A nanobody against a DUF771 domain-containing protein

A tryptophan in a loop is the only aromatic residue at the site examined here, on a DUF771 domain-containing protein from Limosilactobacillus. The rest of the site is a helical stretch and the loops beside it. The binder is a nanobody of 112 residues.

Target sequence: MQELKVNDHVTVKFDEEVVLVPQAQLEDLVNQSLLGRMWKIQDVAKQLGTSREWVRDQILNNPKFANEIGKLKVQGVVVKGPGRTSPWRFKATEFAKWLDQNMTRFNWDSTK

Starting binder: EVQLVESGGGLVQAGGSLRLSCVASGIDFSSSLLAWYRQPPGNERDWVATIFRTMTFYADSVKGRFTVSRDNAKNTLYLQMNSLEPEDTATYYCWDYFNNIWGQGTLVTVSS

Computed backbone of the complex, before any changes:
Amino acid sequence: MQELKVNDHVTVKFDEEVVLVPQAQLEDLVNQSLLGRMWKIQDVAKQLGTSREWVRDQILNNPKFANEIGKLKVQGVVVKGPGRTSPWRFKATEFAKWLDQNMTRFNWDSTK
Amino acid sequence: EVQLVESGGGLVQAGGSLRLSCVASGIDFSSSLLAWYRQPPGNERDWVATIFRTMTFYADSVKGRFTVSRDNAKNTLYLQMNSLEPEDTATYYCWDYFNNIWGQGTLVTVSS
């Protein structure tokens, strides 16, 4: 248990170990968790709570989203080299925003 | 090696017509998702039309004026552009979604 004394009359107790940081430092660390981060398909799947195969089938190889993925490619948010087997990469911050904006358009009834 | 080569661009008067071609090599053309994009001078590359199997899709700005088609025997994607306007002036690119390969582009200039 960890305690922080606020003044002579108030002590705050924590049930677990905590670290105190300035709010600006915390905000910077949170922003850095996605800034400069390139995602693989596995990271996208983890973010969505699905499988890599689901992401590939329902989003990346789905003609419904092909035009939007193409636009994201032009913008540098989605990166894929030449060839069908080239790895997919995603700029984490911007692609996470796109996923959230399009969440209701995905086929959540498909399994796996 | 996948390659896409556009041709058929040029100068045309407003109200005129032009047909663009994109010859593909190194791909399974009949199973490809193929698209036309255009980049107006000083602007970002914008989606124009997509063809996948028998399905075609068009940007609102070109519906009724442009027709995308393909000839699988010639491995060639076409864009028939009718009722051209000065705002259609751009470099036109073809794109293979699954291989993520762009052509080098062909310039279309529409004069008034």

All structures and outcomes come from computational prediction, and no binding was measured. Numbering runs sequentially along each chain, not by an antibody scheme. Each step makes one or more swaps in the parent sequence, the best design up to that point, and is compared with it.

The first step, Y97W/F98D/N100Q, alters the binder's CDR3. Tyr97 lies against the target's Leu60, Ala66 and Ile69 and hydrogen-bonds to the Leu60 backbone. Binder Phe98 meets target Asn61 and Arg84, and binder Asn100 meets target Lys73 and Lys80, bonding to the Lys80 backbone. Upon these swaps, the complex is predicted to form far less readily. No reliable pose emerges, and no single swap can be blamed.

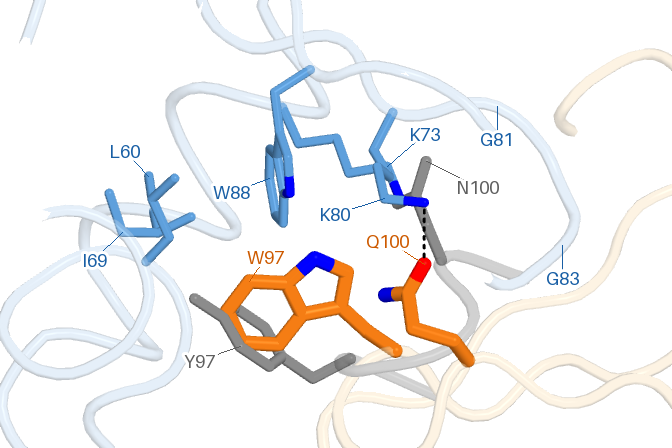
Y97W and N100Q near target Leu60, Ile69, Lys73 and Lys80, with old side chains gray, new ones orange and target residues blue. These views use one predicted model apiece and draw its polar contacts as dashes; only those that persist from model to model count as bonds in the text.

T50P/Y97K/N100I changes two of the same positions, plus CDR2 Thr50, which hydrogen-bonds to target Asn67. Computed scoring places the variant far below the parent sequence, with its placement uncertain. Proline may distort the binder's strand, and lysine may fit poorly on a nonpolar patch.

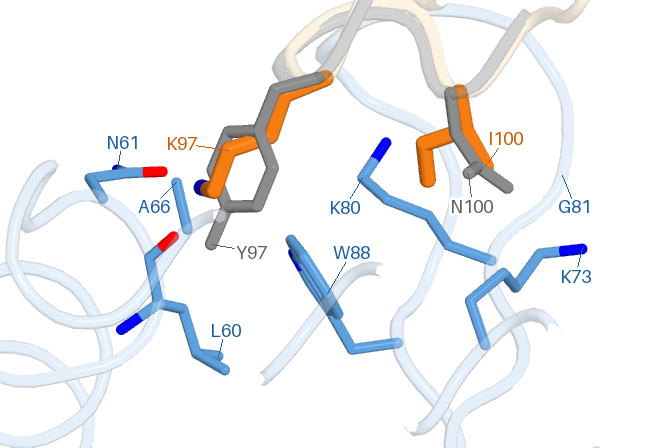
Y97K and N100I laid onto the parent pose, near target Leu60, Ala66, Lys73 and Lys80.

N100W alone replaces the small amide beside the target's Lys73 and Lys80. It yields a binder predicted to grip the target more firmly, and it is carried forward. Trp100 keeps the Lys80 backbone bond and also reaches target Ile69, Val78 and Trp88, while neighboring binder residues gain some contacts and lose others. The broad indole probably covers nonpolar surface, including the lysine stems, that asparagine leaves open.

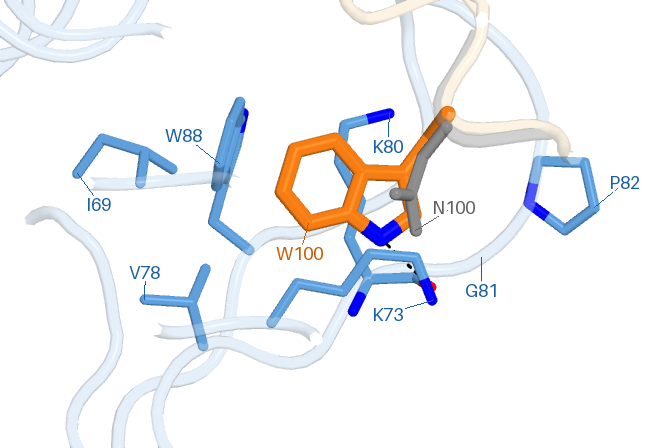
N100W among target Ile69, Lys73, Val78, Lys80 and Trp88.

F98Y adds a hydroxyl to the CDR3 ring that rests on target Asn61 and Arg84. In this variant, the predicted hold on the target is essentially unchanged, so Phe98 stays. The tyrosine keeps those contacts and bonds to the Asn61 backbone, a gain perhaps offset by the cost of taking the hydroxyl out of water.

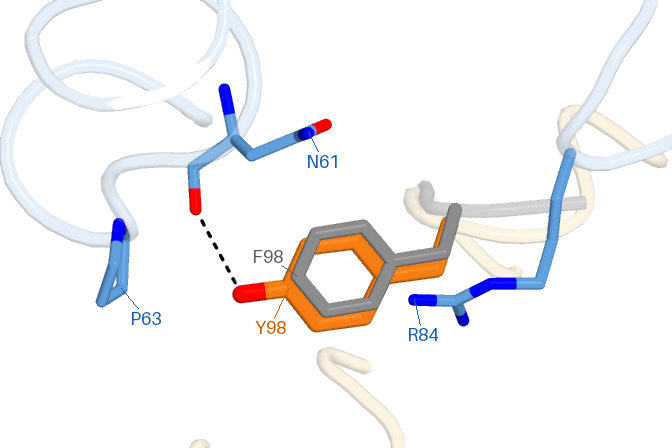
F98Y beside target Asn61, Pro63 and Arg84.

F57Q replaces a CDR2 ring that only grazes target Asn67. The swap is predicted to benefit binding and joins the parent sequence. Gln57 hydrogen-bonds to that asparagine, which suggests that an amide suits this polar neighbor better than a little-used ring does.

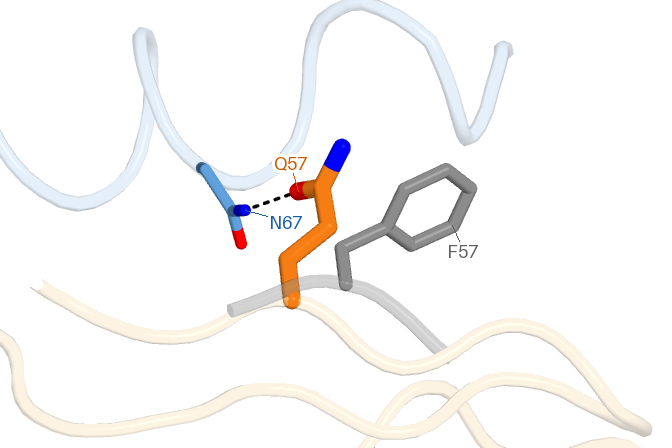
F57Q beside target Asn67.

T50E/Y97L/N99T removes the binder's Thr50 from target Asn67 and its Tyr97 from the Leu60, Ala66 and Ile69 patch. It also replaces CDR3 Asn99, whose backbone bonds to that of target Gly83. When these swaps are introduced, modelled binding is greatly weakened. The binder takes a different pose, with Glu50 in a salt bridge to target Arg89, Leu97 on target Val79, and Thr99 without a lasting partner. The new contacts apparently do not make up for the old ones.

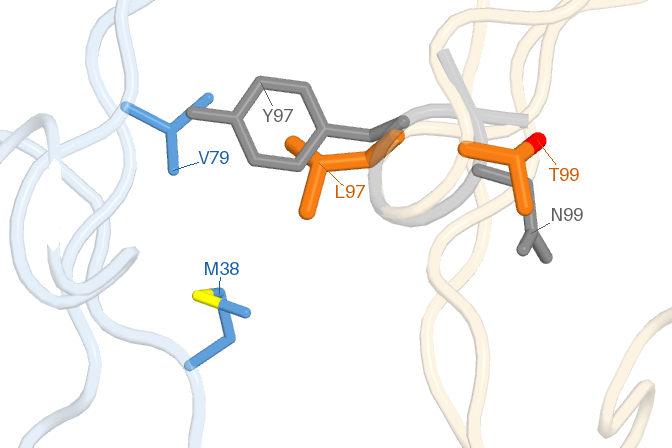
Y97L and N99T near target Met38 and Val79, with the old binder laid onto the new pose.

L33F enlarges the CDR1 residue that sits on target Pro63 and Ala66. Upon this swap, the complex is expected to form far less readily, and no dependable pose is found. The ring may be too bulky for the space that its present neighbors leave against the helix.

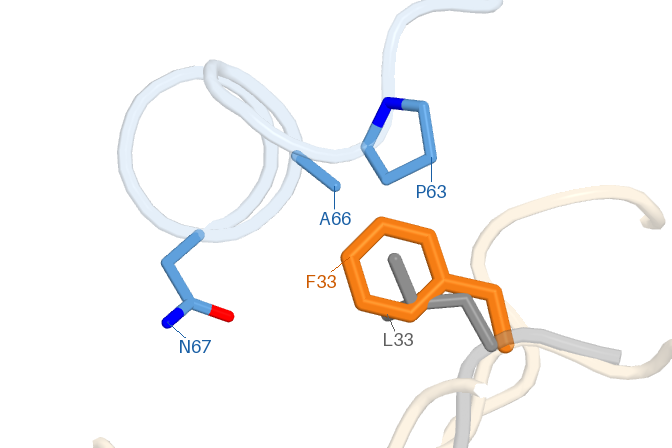
L33F laid onto the parent pose, near target Pro63, Ala66 and Asn67.

Y97E puts an acid in place of the binder ring that covers target Ala66 and Ile69 and bonds to the Leu60 backbone. Computed scoring places it far below the parent sequence, without a settled pose. This swap isolates position 97. Glutamate would bring a charge to a nonpolar patch and cannot donate the bond to the backbone, which probably explains the loss.

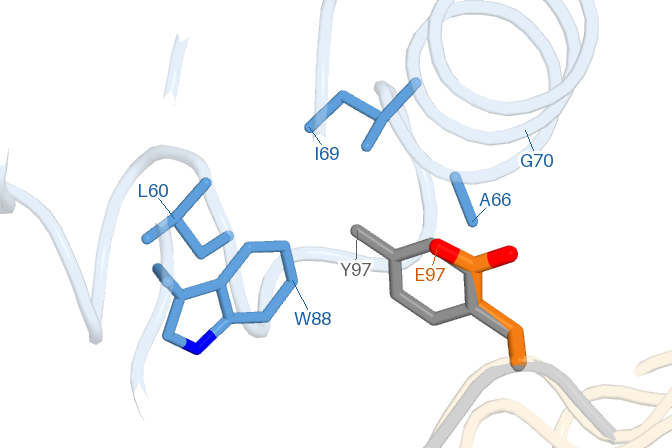
Y97E laid onto the parent pose, near target Leu60, Ala66 and Ile69.

W100N restores the binder's original residue where tryptophan spans target Ile69, Lys73, Val78, Lys80 and Trp88. It yields a binder predicted to grip far less firmly. Asn100 keeps the Lys80 backbone bond and adds a hydrogen bond to Lys73, but loses Ile69, Val78 and Trp88. In this pose, nonpolar coverage seems to be worth more than the extra polar link.

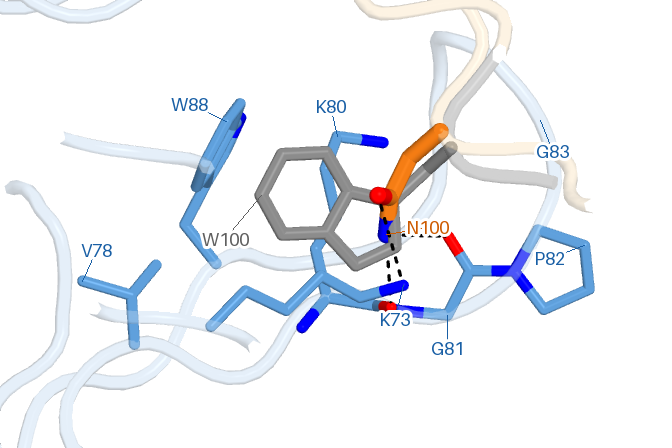
W100N near target Lys73, Val78, Lys80 and Trp88.

L33F/T50I/F98Y touches all three CDRs. Binder Leu33 rests on target Pro63 and Ala66, binder Thr50 bonds to target Asn67, and binder Phe98 meets target Asn61 and Arg84. In this variant, the predicted hold is stronger, and it becomes the parent sequence.

The pose shifts. Phe33 spreads over the target's Asn61, Asn62, Pro63 and Ala66, and Ile50 joins it on Pro63 and Ala66. Tyr98 hydrogen-bonds to target Asn61 and, backbone to backbone, to Gly83. Target Asn67 loses its bonds to binder positions 50 and 57 but gains one from framework Tyr37. Since L33F alone was strongly unfavorable and F98Y alone neutral, the swaps may cooperate, with the shift making room for Phe33. T50I was not tried alone, so no one swap takes the credit.

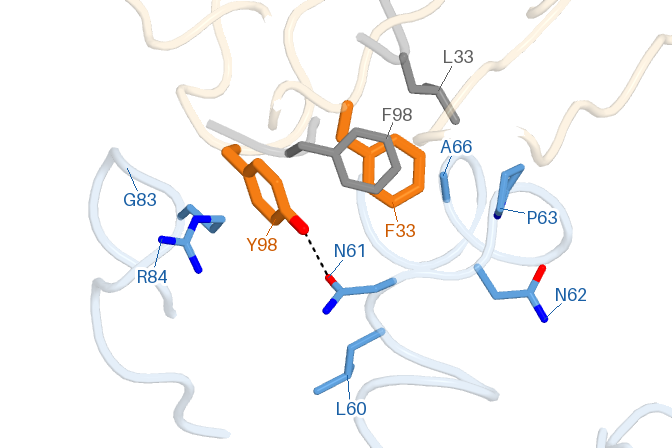
F98Y and L33F near target Asn61, Asn62, Pro63, Ala66, Gly83 and Arg84.

S31P changes a CDR1 serine that just brushes target Arg84. It is predicted to be highly detrimental to binding, and the pose is unresolved. So slight a contact does not explain this, although the shape of the loop may depend on the serine.

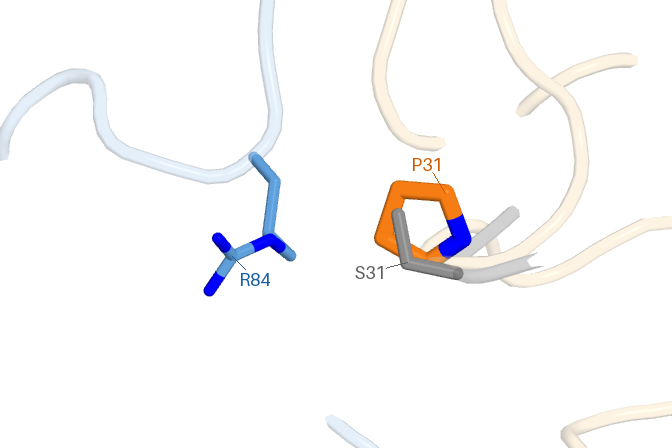
S31P laid onto the parent pose, near target Arg84.

F33H/F52I/Y98Q replaces three binder rings that converge on target Asn61. Phe33 and CDR2 Phe52 also cover target Pro63, and Tyr98 extends to target Gly83 and Arg84. When the swaps are introduced, predicted binding is much weaker, with no trustworthy pose. Smaller or more polar side chains plausibly break up this aromatic cluster, though their separate effects are unknown.

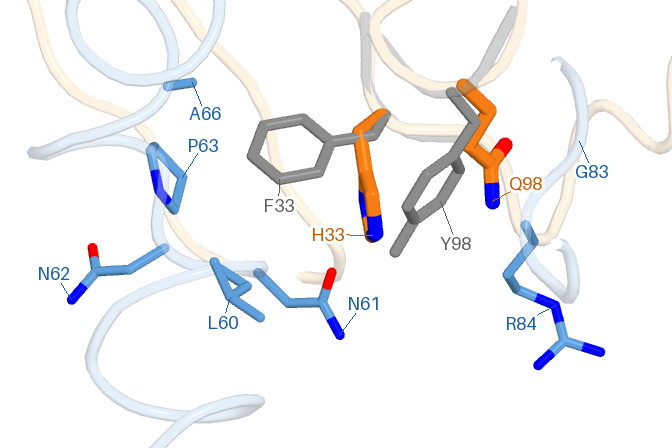
F33H and Y98Q laid onto the parent pose, near target Asn61, Pro63, Ala66 and Arg84.

S31R/F33W/Y98L changes the binder's serine near target Arg84, its phenylalanine on Pro63 and Ala66, and its tyrosine bonded to Asn61. Upon these swaps, the complex is computed to form far less readily and cannot be placed with confidence. Repulsion between arginines, crowding by the indole and loss of the tyrosine hydroxyl are all possible causes.

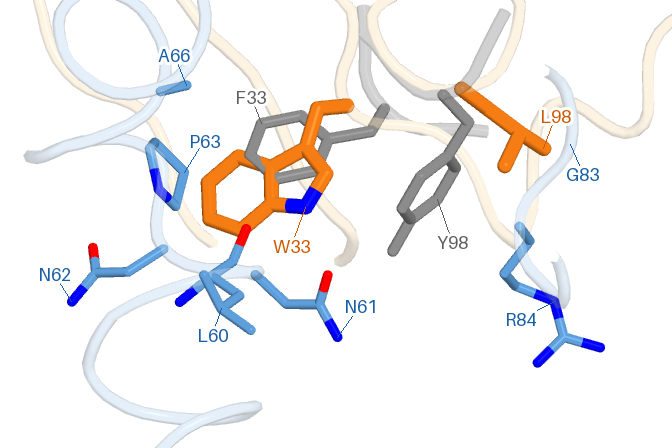
F33W and Y98L laid onto the parent pose, near target Asn61, Pro63, Gly83 and Arg84.

S31L/F52Y/Y98T again alters binder Ser31 and Tyr98, both near target Arg84, along with Phe52 on target Asn61 and Pro63. Computed scoring places it far below the parent sequence, and the pose is indeterminate. Threonine is probably too short to stand in for the tyrosine, but either of the other swaps could be responsible.

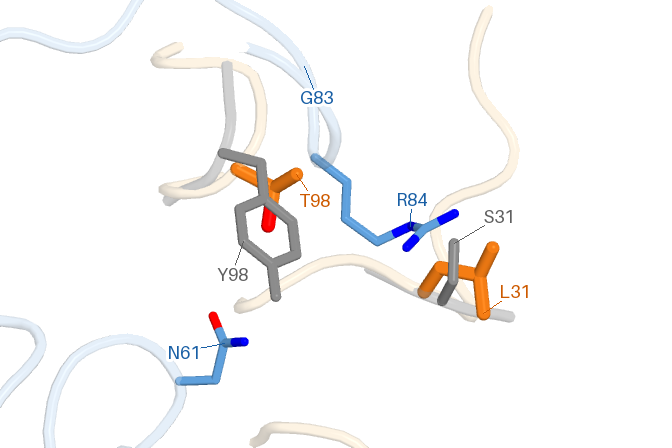
Y98T and S31L laid onto the parent pose, near target Asn61, Gly83 and Arg84.

L34M/Y98F/W100K changes CDR1 Leu34, which has no persistent target contact, and Tyr98, which bonds to target Asn61. It also replaces Trp100, which in the current pose lies on target Lys73 and Lys80. The swaps yield a binder expected to grip far less firmly, with no reliable pose. A lysine between two target lysines may be repelled, though that swap is not isolated.

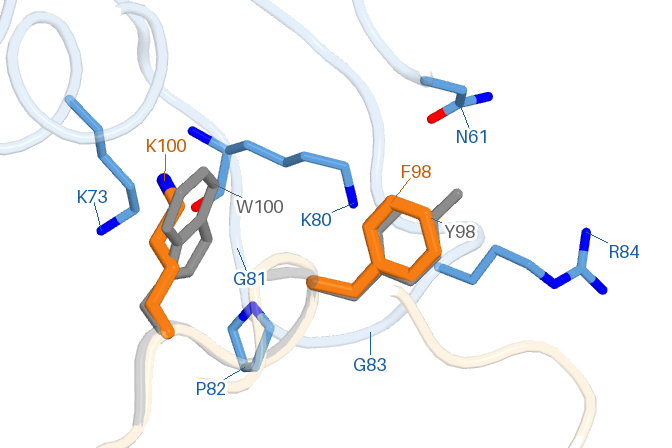
Y98F and W100K laid onto the parent pose, near target Asn61, Lys73, Lys80 and Arg84.

F52L trades the CDR2 ring on target Asn61 and Pro63 for a branched aliphatic chain. In this variant, the modelled hold is far weaker and the placement uncertain. Proline stacks well against aromatic faces, so nonpolar character alone is probably not enough here.

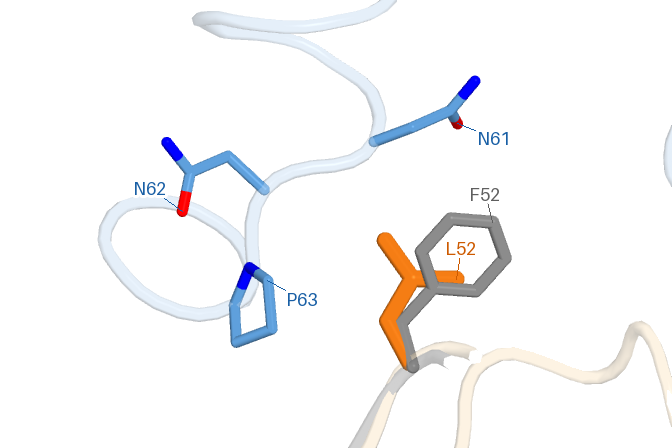
F52L laid onto the parent pose, near target Asn61, Asn62 and Pro63.

F33Y adds a hydroxyl to the binder ring that lies over target Asn61, Asn62, Pro63 and Ala66. It is predicted to be highly detrimental to binding, and no dependable pose results. The ring may fit too closely to leave room for another atom, particularly a polar one.

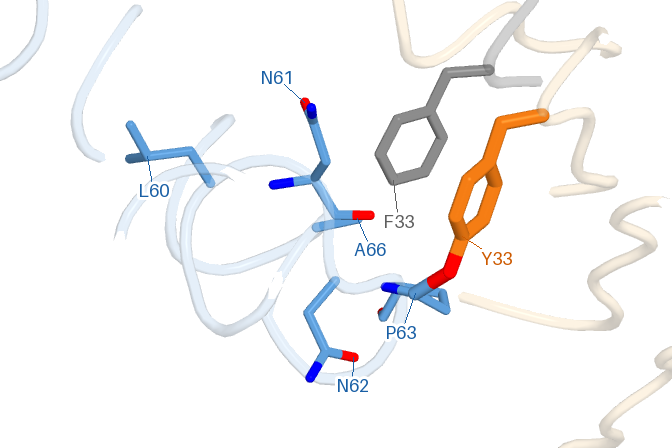
F33Y near target Leu60, Asn61, Asn62, Pro63 and Ala66.

S31K lengthens and charges the CDR1 residue at the fringe of target Arg84. When it is introduced, predicted binding is greatly weakened, without a settled pose. Charge repulsion is possible, but uncharged proline also fares badly here, so the common cause may be loss of the small serine itself.

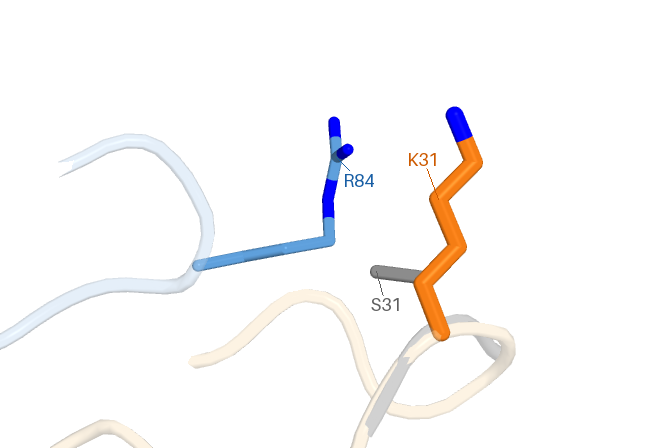
S31K laid onto the parent pose, near target Arg84.

T56R replaces a CDR2 threonine in marginal contact with target Pro63. Upon this swap, the complex is predicted to form far less readily, and its pose is unresolved. The contacts do not account for a loss of this size.

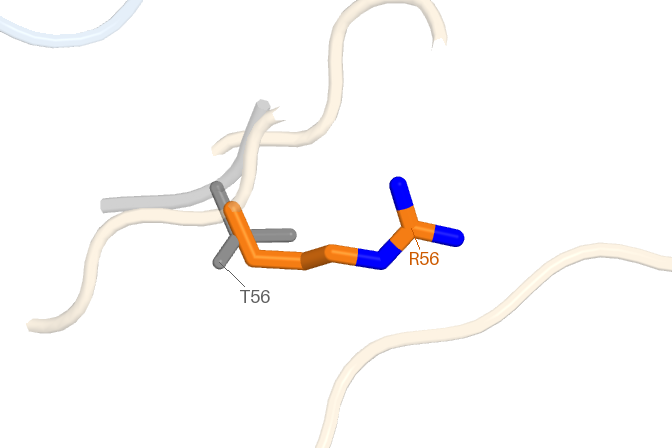
T56R laid onto the parent pose, with no target residue close enough to be drawn.

The best design overall carries L33F/T50I/F57Q/F98Y/N100W. It is predicted to bind far better than the starting nanobody, and its interface is modelled with confidence.

Final binder: EVQLVESGGGLVQAGGSLRLSCVASGIDFSSSFLAWYRQPPGNERDWVAIIFRTMTQYADSVKGRFTVSRDNAKNTLYLQMNSLEPEDTATYYCWDYYNWIWGQGTLVTVSS

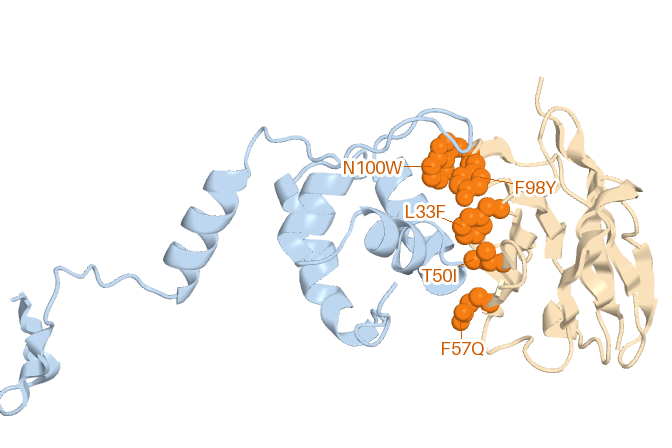
The whole final complex, with the target pale blue, the binder pale orange and side chains that differ from the start as orange spheres.

The predictions favor a binder that covers the target's Pro63 and Ala66 with nonpolar side chains. Phenylalanine at binder position 33 and isoleucine at 50 do this, supported on Pro63 by Phe52 and Met55, although Phe33 is favored only in company with Ile50 and Tyr98. In CDR3, the predictions favor tyrosine at 97 for the target's Leu60, Ala66, Ile69 and Trp88, tyrosine at 98 for Asn61, Gly83 and Arg84, and tryptophan at 100 along Lys73 and Lys80. Hydrogen bonds from this loop to the target backbone at Leu60, Lys80 and Gly83 accompany the ring contacts. The binder's framework Tyr37 and Trp47 meet target Asn67. Glutamine is preferred to phenylalanine at binder position 57, and ends up beside target Pro63 and Lys64.

The predictions disfavor an acid at binder position 97, a small amide at 100, leucine at 52 and an added hydroxyl at 33. They also disfavor proline or lysine at 31 and arginine at 56, even though both positions lie at the edge of the interface. Every variant that adds a positive charge is predicted to bind this lysine- and arginine-bearing site far worse, though charge is not established as the cause.